# Reading a Nanobody Interface, One Substitution at a Time

A tryptophan is the most distinctive feature of this site: a broad aromatic side chain on a helix of the target, beside a strand edge rich in tyrosine, threonine and leucine. The target is a DUF3237 domain-containing protein from the Terrabacteria group, and the binder is a nanobody. Every structure and every outcome here is computed by a prediction model; none has been tested at the bench.

Target sequence: MGLPDGTTLGDIRYTLQTDAGDLLYAQSRGVRHGSAEVLARLGRGEDVDASEYTFRTSTQIETDAADLAWLNKGVFVSVGGRQAGTVIYETYLVG

Starting nanobody sequence: QVQLQESGGGLVQAGGSLRLSCAASGTLSNVIFMGWYRQAPGKEREFVAAISRGGGAIYADSVKGRFTISRDNAKNTVYLQMNSLKPEDTAVYYCAVIRLFLEQPSLYIYWGQGTQVTVSS

Structure prediction before any mutation:
Amino acid sequence: MGLPDGTTLGDIRYTLQTDAGDLLYAQSRGVRHGSAEVLARLGRGEDVDASEYTFRTSTQIETDAADLAWLNKGVFVSVGGRQAGTVIYETYLVG
Amino acid sequence: QVQLQESGGGLVQAGGSLRLSCAASGTLSNVIFMGWYRQAPGKEREFVAAISRGGGAIYADSVKGRFTISRDNAKNTVYLQMNSLKPEDTAVYYCAVIRLFLEQPSLYIYWGQGTQVTVSS
Repeated sequence: MGLPDGTTLGDIRYTLQTDAGDLLYAQSRGVRHGSAEVLARLGRGEDVDASEYTFRTSTQIETDAADLAWLNKGVFVSVGGRQAGTVIYETYLVG
Repeated sequence: QVQLQESGGGLVQAGGSLRLSCAASGTLSNVIFMGWYRQAPGKEREFVAAISRGGGAIYADSVKGRFTISRDNAKNTVYLQMNSLKPEDTAVYYCAVIRLFLEQPSLYIYWGQGTQVTVSS
């Protein structure tokens, strides 16, 4: 969802799978914003370095996998960041 | 490839304390959680505690107030301080590391070999 100043609000649902085949259902809400020039480049489908804009998410997880059921009890926030030429999401458990 | 080395297990009297350590090495990109599980003989492995990179922690209800998880991000090491130990805390304690890859998306759990904790009455 795009706002008048180009800020994008996201609400996505997706499935994660472990290497053991366990399934997790995730729902993430996020915000992405940046300068008009950066947002124009993103809008054209250009590759833009994550350090040039702001991306923040909150995530809730649902799973019945026994080893991961503790994830049901948390809210996780992530801060987009740059590290060594790649994008690393710093994830934090609210607690 | 993630390698986990636990230490600090042993025999302790009820009411005593132990501190477990787990050093992680290898490819540690995308690690989002480090934590501890335990498995008593004849029982399923159960969650004990986990900590995020930023230090937020969650605990199993059975250990809240007695156990404290902490981490040293520079050393990629997680600690479990176990106080007021009870015989029911007797188990093999396993370090775990969780990596998340949003591009796939997928989640990987890596396990240590375990360290025995025995609490005698």

Numbering simply counts along each chain. The tryptophan is the target's Trp70. In the starting model, the binder's Phe33, Phe47, Ala50 and Ile58 pack against it, and Tyr37 hydrogen-bonds to it. Nearby, the binder's Arg45 forms a salt bridge with the target's Asp67, and Arg53 forms one with Glu90. The CDR3 loop reaches across to the target's strands around Leu16 and Tyr89.

Each variant below is compared with the parent, meaning the best design so far. A variant that ranks higher becomes the next parent; otherwise the parent stays. Try to guess each answer before reading on.

## 1. P105Q

What happens when Pro105, a rigid residue in CDR3, becomes glutamine, which is polar and flexible?

The variant is predicted to bind better than the starting design, so Gln105 is carried forward. Pro105 only packs against the target's Leu16. Gln105 keeps that contact, and adds a side-chain hydrogen bond to the backbone of Thr15 and a backbone-to-backbone one with Gln17. Proline has no backbone NH to offer and no polar side chain, which probably explains much of the gain.

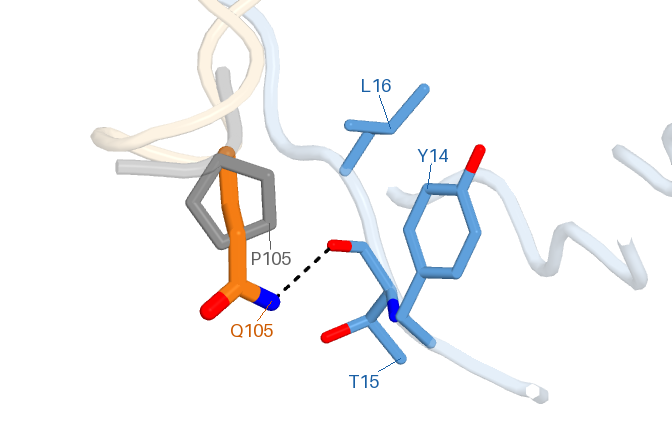
Close-up of P105Q, with the old side chain in gray, the new one in orange and the target's Tyr14, Thr15 and Leu16 in blue. Throughout, dashed lines are the polar contacts of just the one model drawn; some don't hold up in repeat predictions, and the text doesn't count them.

## 2. G54D/G56F

Two glycines in CDR2 gain side chains, one acidic and one large and aromatic. Does the loop benefit?

By the model, this variant is far less likely to bind, and the parent stays. Gly54 pairs through its backbone with the target's Thr91; Asp54 loses that bond and packs on Tyr92 instead. Phe56 packs on Leu93 and Gly95, which Gly56 hardly meets. Meanwhile the neighboring Ser52 loses its hydrogen bond to the backbone of Leu93, a plausible part of the cost. The pair cannot show which substitution does the harm.

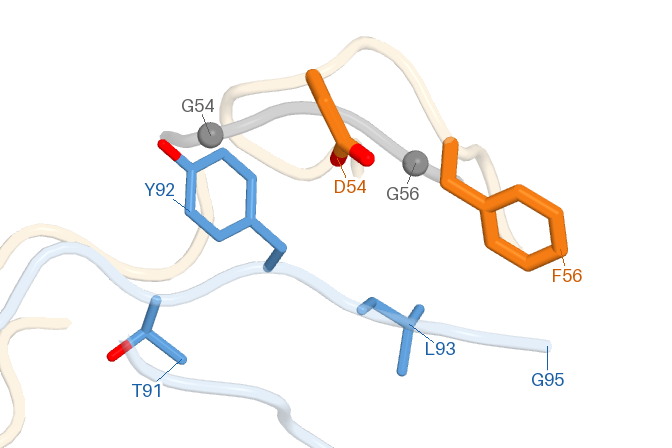
Close-up of G54D/G56F with the target's Thr91, Tyr92, Leu93 and Gly95.

## 3. I109K

Ile109 lies late in CDR3. What if this greasy side chain becomes a long, positively charged lysine?

It ranks about level with the parent, which is kept. Ile109 packs on the target's Leu68. Lys109 still does, and also forms salt bridges with Asp22 and Asp67. However, the binder's Arg45 loses its own salt bridge with Asp67, so the new charge pairing may largely replace an old one.

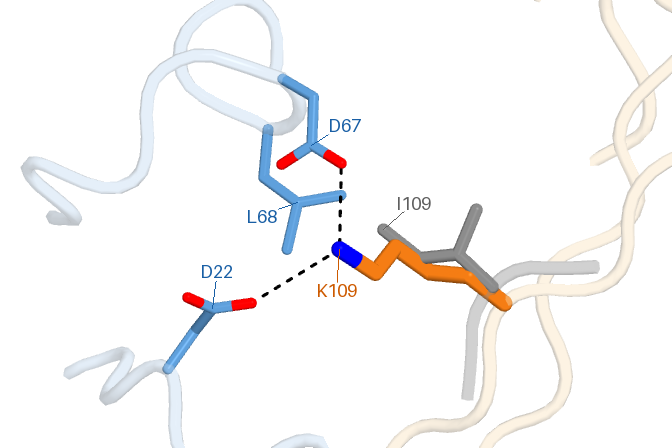
Close-up of I109K with the target's Asp22, Asp67 and Leu68.

## 4. E103S

Glu103, also in CDR3, is trimmed to a small, neutral serine. Is the acid missed?

Hardly: the variant scores much the same as the parent, and Glu103 remains. Glu103 packs on the target's Val87, while Ser103 merely comes near Gly85. In this parent Glu103 has no charged partner on the target, so losing its charge may cost little.

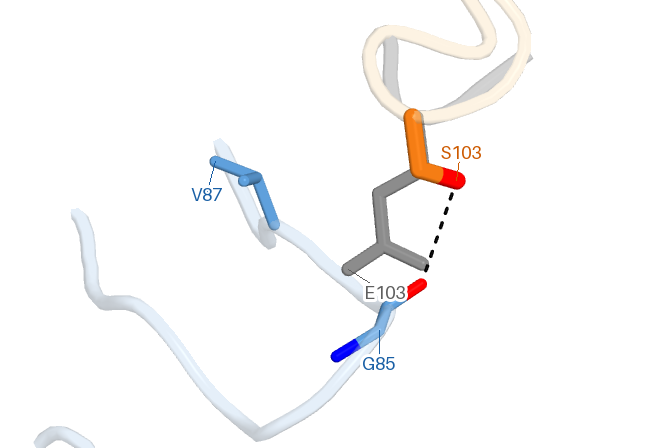
Close-up of E103S with the target's Gly85 and Val87.

## 5. Q105H

Position 105 is revisited, with histidine replacing the glutamine. Can a ring do the same job?

The prediction is essentially unchanged, so Gln105 stays. His105 gives up the side-chain hydrogen bond to the backbone of Thr15 but packs on Tyr14 as well as Leu16, and the backbone pairing with Gln17 survives. Ring packing may compensate for the lost polar contact.

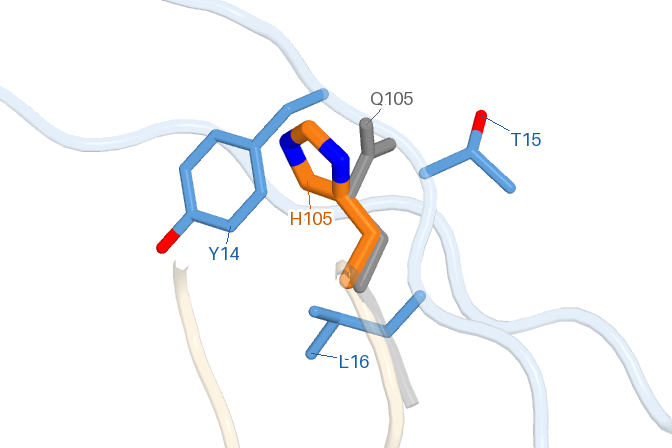
Close-up of Q105H with the target's Tyr14, Thr15 and Leu16.

## 6. A57W

Ala57 sits at the end of CDR2. What does swapping this tiny residue for tryptophan, the largest, achieve?

Nothing clear: the two designs rank about equally, and Ala57 is retained. Both residues lie only at the fringe of the target's Leu93. The added bulk finds no real surface to cover, which suggests that this position points largely away from the target.

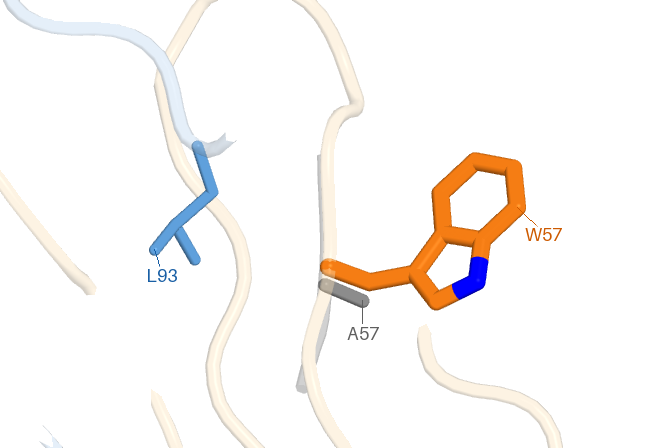
Close-up of A57W with the target's Leu93.

## 7. S52D/G54L

Two CDR2 positions change together: Ser52 becomes acidic aspartate, and Gly54 becomes greasy leucine. Is the combination helpful?

It ranks higher, and both Asp52 and Leu54 enter the parent. Like Ser52, Asp52 packs on the target's Tyr92 and hydrogen-bonds to the backbone of Leu93, though it no longer packs on Leu93. Leu54 packs on Tyr92, where Gly54 had paired through its backbone with Thr91. The apolar contact with Tyr92 may help, but at this point the credit belongs to the pair.

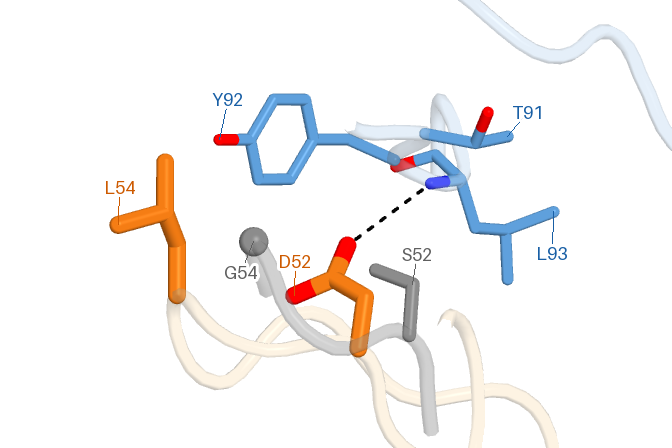
Close-up of S52D/G54L with the target's Thr91, Tyr92 and Leu93.

## 8. I109V

Ile109 loses a single carbon to become valine. Does so small a trim in CDR3 register?

The variant scores on a par with the parent, which does not change. Ile109 packs on the target's Leu68; Val109, being shorter, only skims Leu68 and Asp19. That the ranking holds suggests this contact contributes little.

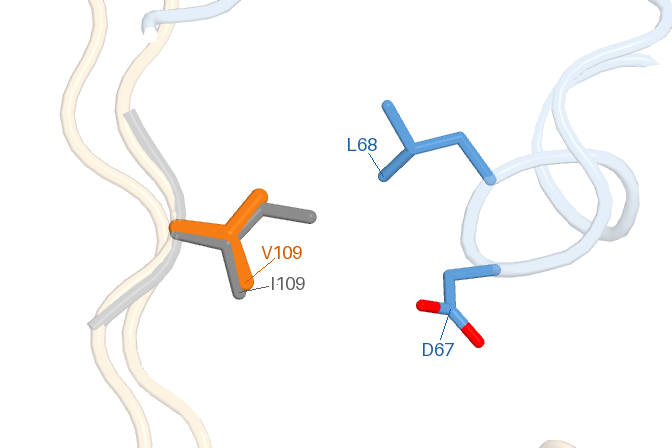
Close-up of I109V with the target's Asp67 and Leu68.

## 9. F33Y

Phe33 is in CDR1. Tyrosine has the same ring plus one hydroxyl group. How much can that matter?

A great deal, it seems: the variant is predicted to bind far worse, and Phe33 stays. The contacts alone do not reveal why, since both residues pack on the target's Trp70 and Phe76. A likely reason is that the added hydroxyl is poorly suited to such greasy surroundings.

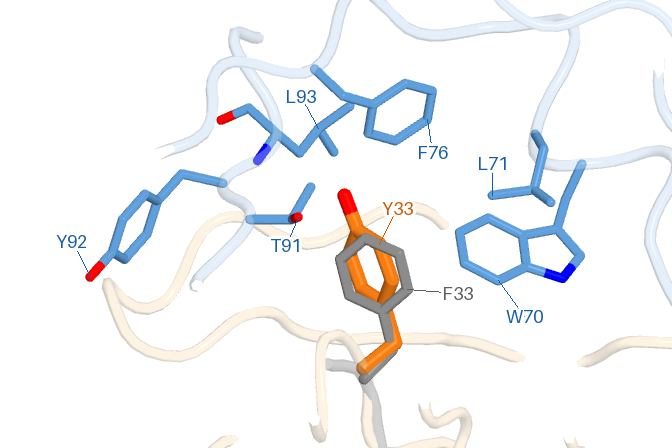
Close-up of F33Y with the target's Trp70, Leu71, Phe76, Thr91, Tyr92 and Leu93.

## 10. F33L

If a polar group is the question at position 33, what about leucine, which is apolar but has no ring?

This variant also ranks lower than the parent, though not as dramatically, so Phe33 is kept. Leu33 still packs on the target's Trp70 and reaches Leu93, but loses Phe76. Leucine keeps the greasy character without the flat aromatic face, which probably matters beside two aromatic residues.

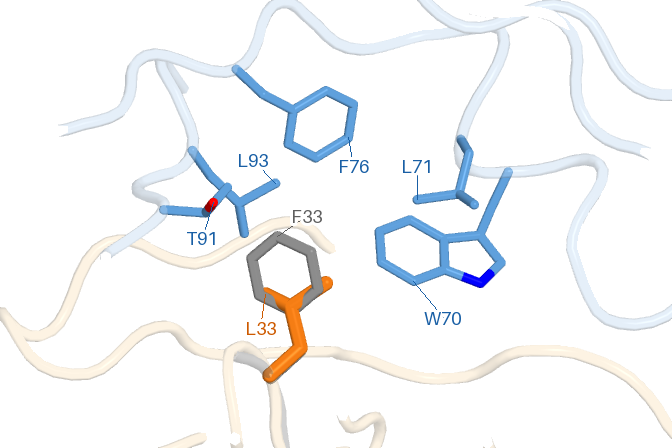
Close-up of F33L with the target's Trp70, Leu71, Phe76, Thr91 and Leu93.

## 11. I109Y

Lysine and valine have been tried at position 109. Does a large aromatic ring suit it?

The model considers this variant less likely to bind, and Ile109 remains. Tyr109 packs on the target's Leu68 just as Ile109 does, so the listed contacts do not account for the drop. Perhaps a bulky, rigid ring is harder to accommodate here than slim valine or flexible lysine.

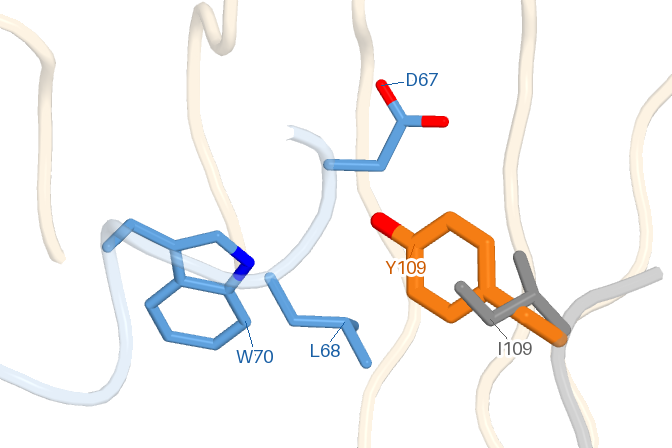
Close-up of I109Y with the target's Asp67, Leu68 and Trp70.

## 12. L102I

Leucine and isoleucine have the same atoms, branched differently. Does the swap matter at CDR3 position 102?

Yes: the variant scores above its parent, and Ile102 is carried forward. Both residues pack on the target's Tyr14 and Tyr89. Next door, the binder's Glu103 now forms a salt bridge with Arg82. Isoleucine's different shape may fit a little better, and the new charge pairing may contribute.

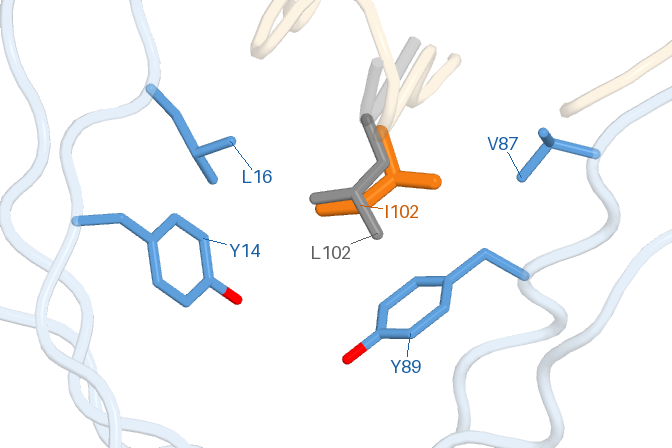
Close-up of L102I with the target's Tyr14, Leu16, Val87 and Tyr89.

## 13. D52N

Asparagine is nearly the same size as aspartate but carries no charge. Can it stand in for Asp52 in CDR2?

Not in this model: the variant is predicted to bind far worse, and Asp52 stays. Asp52 packs on the target's Tyr92 and hydrogen-bonds to the backbone of Leu93. Asn52 bonds to the backbone of Thr91 instead and loses the Tyr92 packing. With size almost constant, the missing negative charge is the likeliest root of the change.

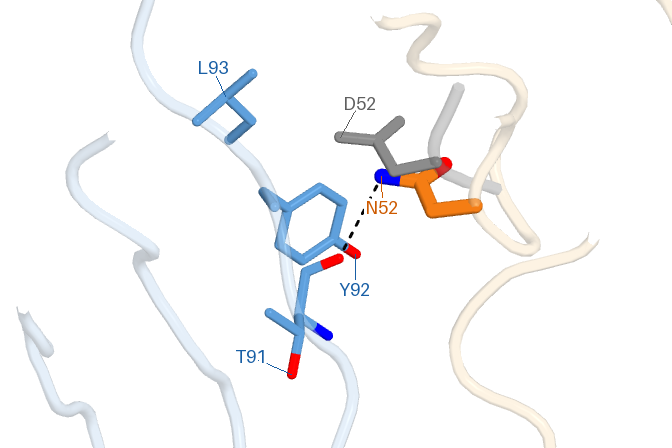
Close-up of D52N with the target's Thr91, Tyr92 and Leu93.

## 14. I102F/I109N

Two CDR3 isoleucines change at once, one to a large aromatic and the other to a small polar residue. How does the loop cope?

Badly, by this prediction: the variant ranks far lower, and neither substitution is kept. Phe102 still packs on the target's Tyr14 and Tyr89, whereas Asn109 loses Ile109's packing on Leu68. Extra bulk at 102 and polarity at 109 are both possible causes, and the pair leaves them tangled.

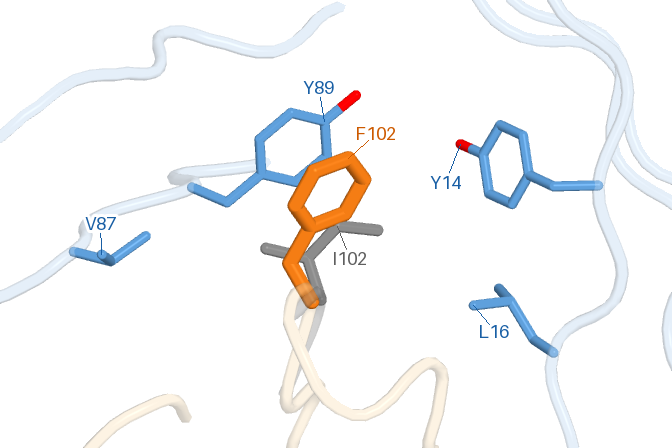
Close-up of I102F, from the variant I102F/I109N, with the target's Tyr14, Leu16, Val87 and Tyr89.

## 15. F33Y/Q105R

Tyrosine returns at position 33, now accompanied by a positively charged arginine at 105. Does the new parent tolerate them?

The pair scores far below the parent, which stands. Tyr33 packs on the target's Trp70 and Phe76 and even gains a hydrogen bond to the backbone of Leu93. Arg105 packs on Tyr14 and Leu16 but loses Gln105's bond to the backbone of Thr15. Tyr33 probably accounts for much of the drop, as its hydroxyl did poorly alone; arginine's share is unknown.

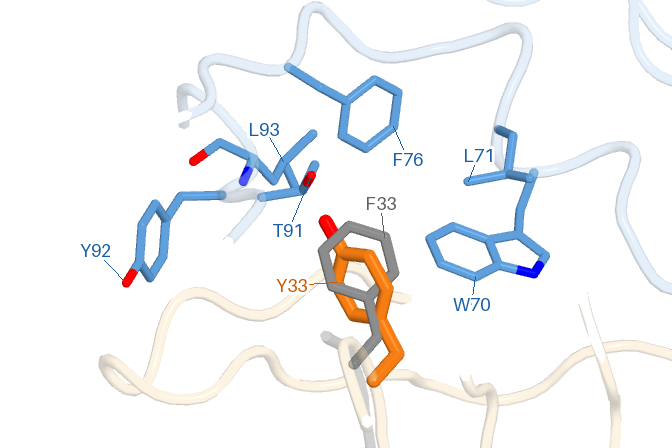
Close-up of F33Y, from the variant F33Y/Q105R, with the target's Trp70, Leu71, Phe76, Thr91, Tyr92 and Leu93.

## 16. I32Y

Beside Phe33 in CDR1 sits Ile32. Would a larger tyrosine use the surface better?

It is predicted to bind worse, so Ile32 stays. Ile32 packs on the target's Thr91; Tyr32 covers Tyr89, Glu90 and Thr91. Yet the binder's Leu100 loses its packing on Tyr89, so the bigger side chain may simply crowd a neighbor.

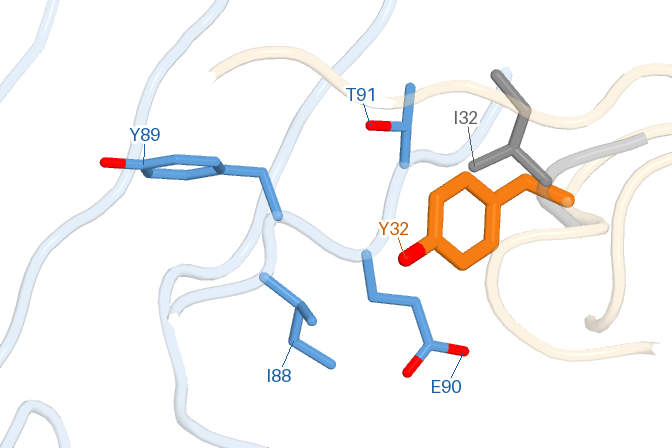
Close-up of I32Y with the target's Ile88, Tyr89, Glu90 and Thr91.

## 17. A50P/L107N

Ala50 in CDR2 becomes rigid proline, while Leu107 in CDR3 becomes polar asparagine. Can the interface absorb both?

The variant ranks far below the parent, and both original residues remain. In the parent, Ala50 packs on the target's Trp70, while Leu107 packs on Leu68 and pairs through its backbone with Gln17. The model cannot place the variant reliably, so there are no new contacts to compare. Proline's stiffness and asparagine's polarity are both suspects.

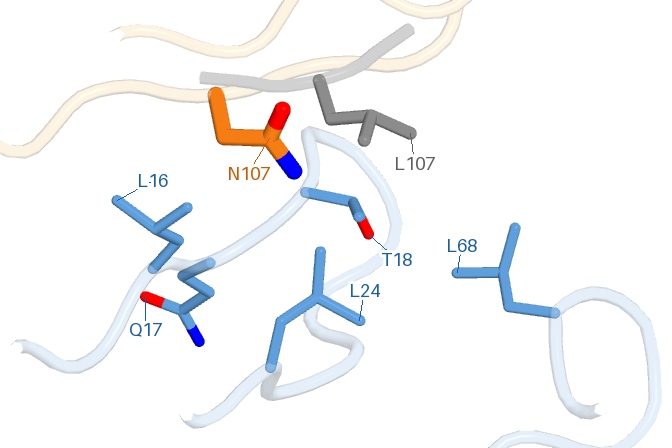
Close-up of L107N, from the variant A50P/L107N, with the target's Leu16, Gln17, Thr18, Leu24 and Leu68.

## 18. D52S

Serine, the original residue at position 52, returns while Leu54 stays. Was aspartate needed?

The model favors aspartate: the variant is less likely to bind, and Asp52 is kept. Ser52 hydrogen-bonds to the backbone of both Thr91 and Leu93 and packs on Tyr92 too, so a shortage of local contacts is not the reason. As with asparagine, the negative charge is gone, which fits both results.

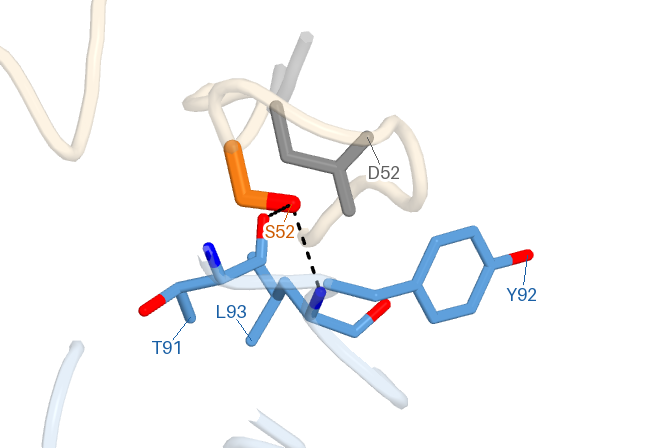
Close-up of D52S with the target's Thr91, Tyr92 and Leu93.

## The best design

The overall best is the parent that emerged from L102I. It carries P105Q, S52D, G54L and L102I, and is predicted to bind far better than the starting nanobody.

Final nanobody sequence: QVQLQESGGGLVQAGGSLRLSCAASGTLSNVIFMGWYRQAPGKEREFVAAIDRLGGAIYADSVKGRFTISRDNAKNTVYLQMNSLKPEDTAVYYCAVIRLFIEQQSLYIYWGQGTQVTVSS

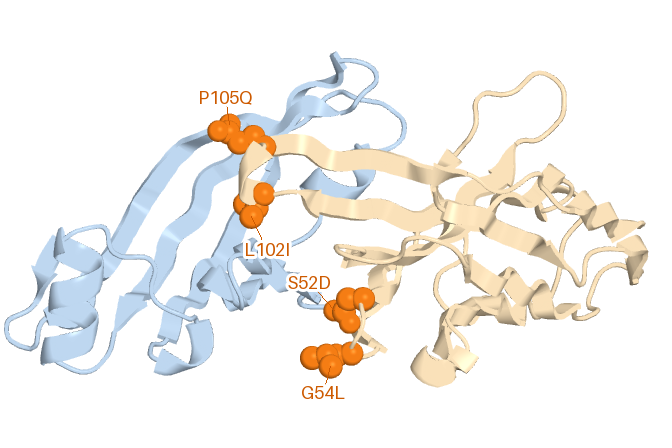
The whole final complex, with the target in pale blue, the binder in pale orange and the side chains that differ from the start as orange spheres.

## What this target wants from a binder

The predictions favor an apolar aromatic residue at binder position 33, facing the target's Trp70 and Phe76: phenylalanine outranks both tyrosine and leucine. At 52 they favor a negative charge near Tyr92 and Leu93, since asparagine and serine both fall short. Leucine at 54 is promising, but it was only tested alongside Asp52.

In CDR3, position 105 suits a residue that can pair with the strand at Gln17; glutamine beats proline, and histidine matches it. Position 102 prefers isoleucine to leucine against Tyr14 and Tyr89, while phenylalanine there is doubtful, having been tried only with a second change. Position 109 accepts isoleucine, valine or lysine, but not tyrosine. Isoleucine at 32 is better than tyrosine.

Positions 57 and 103 seem forgiving, although Glu103 was tested before its salt bridge with Arg82 appeared. The framework contacts with Asp67, from Tyr37, Arg45 and Trp111, were never altered, so their importance remains open. Above all, avoid putting polar groups against the greasy patch around Trp70, and do not assume that more contacts mean a better binder: several variants here gain contacts and still rank lower.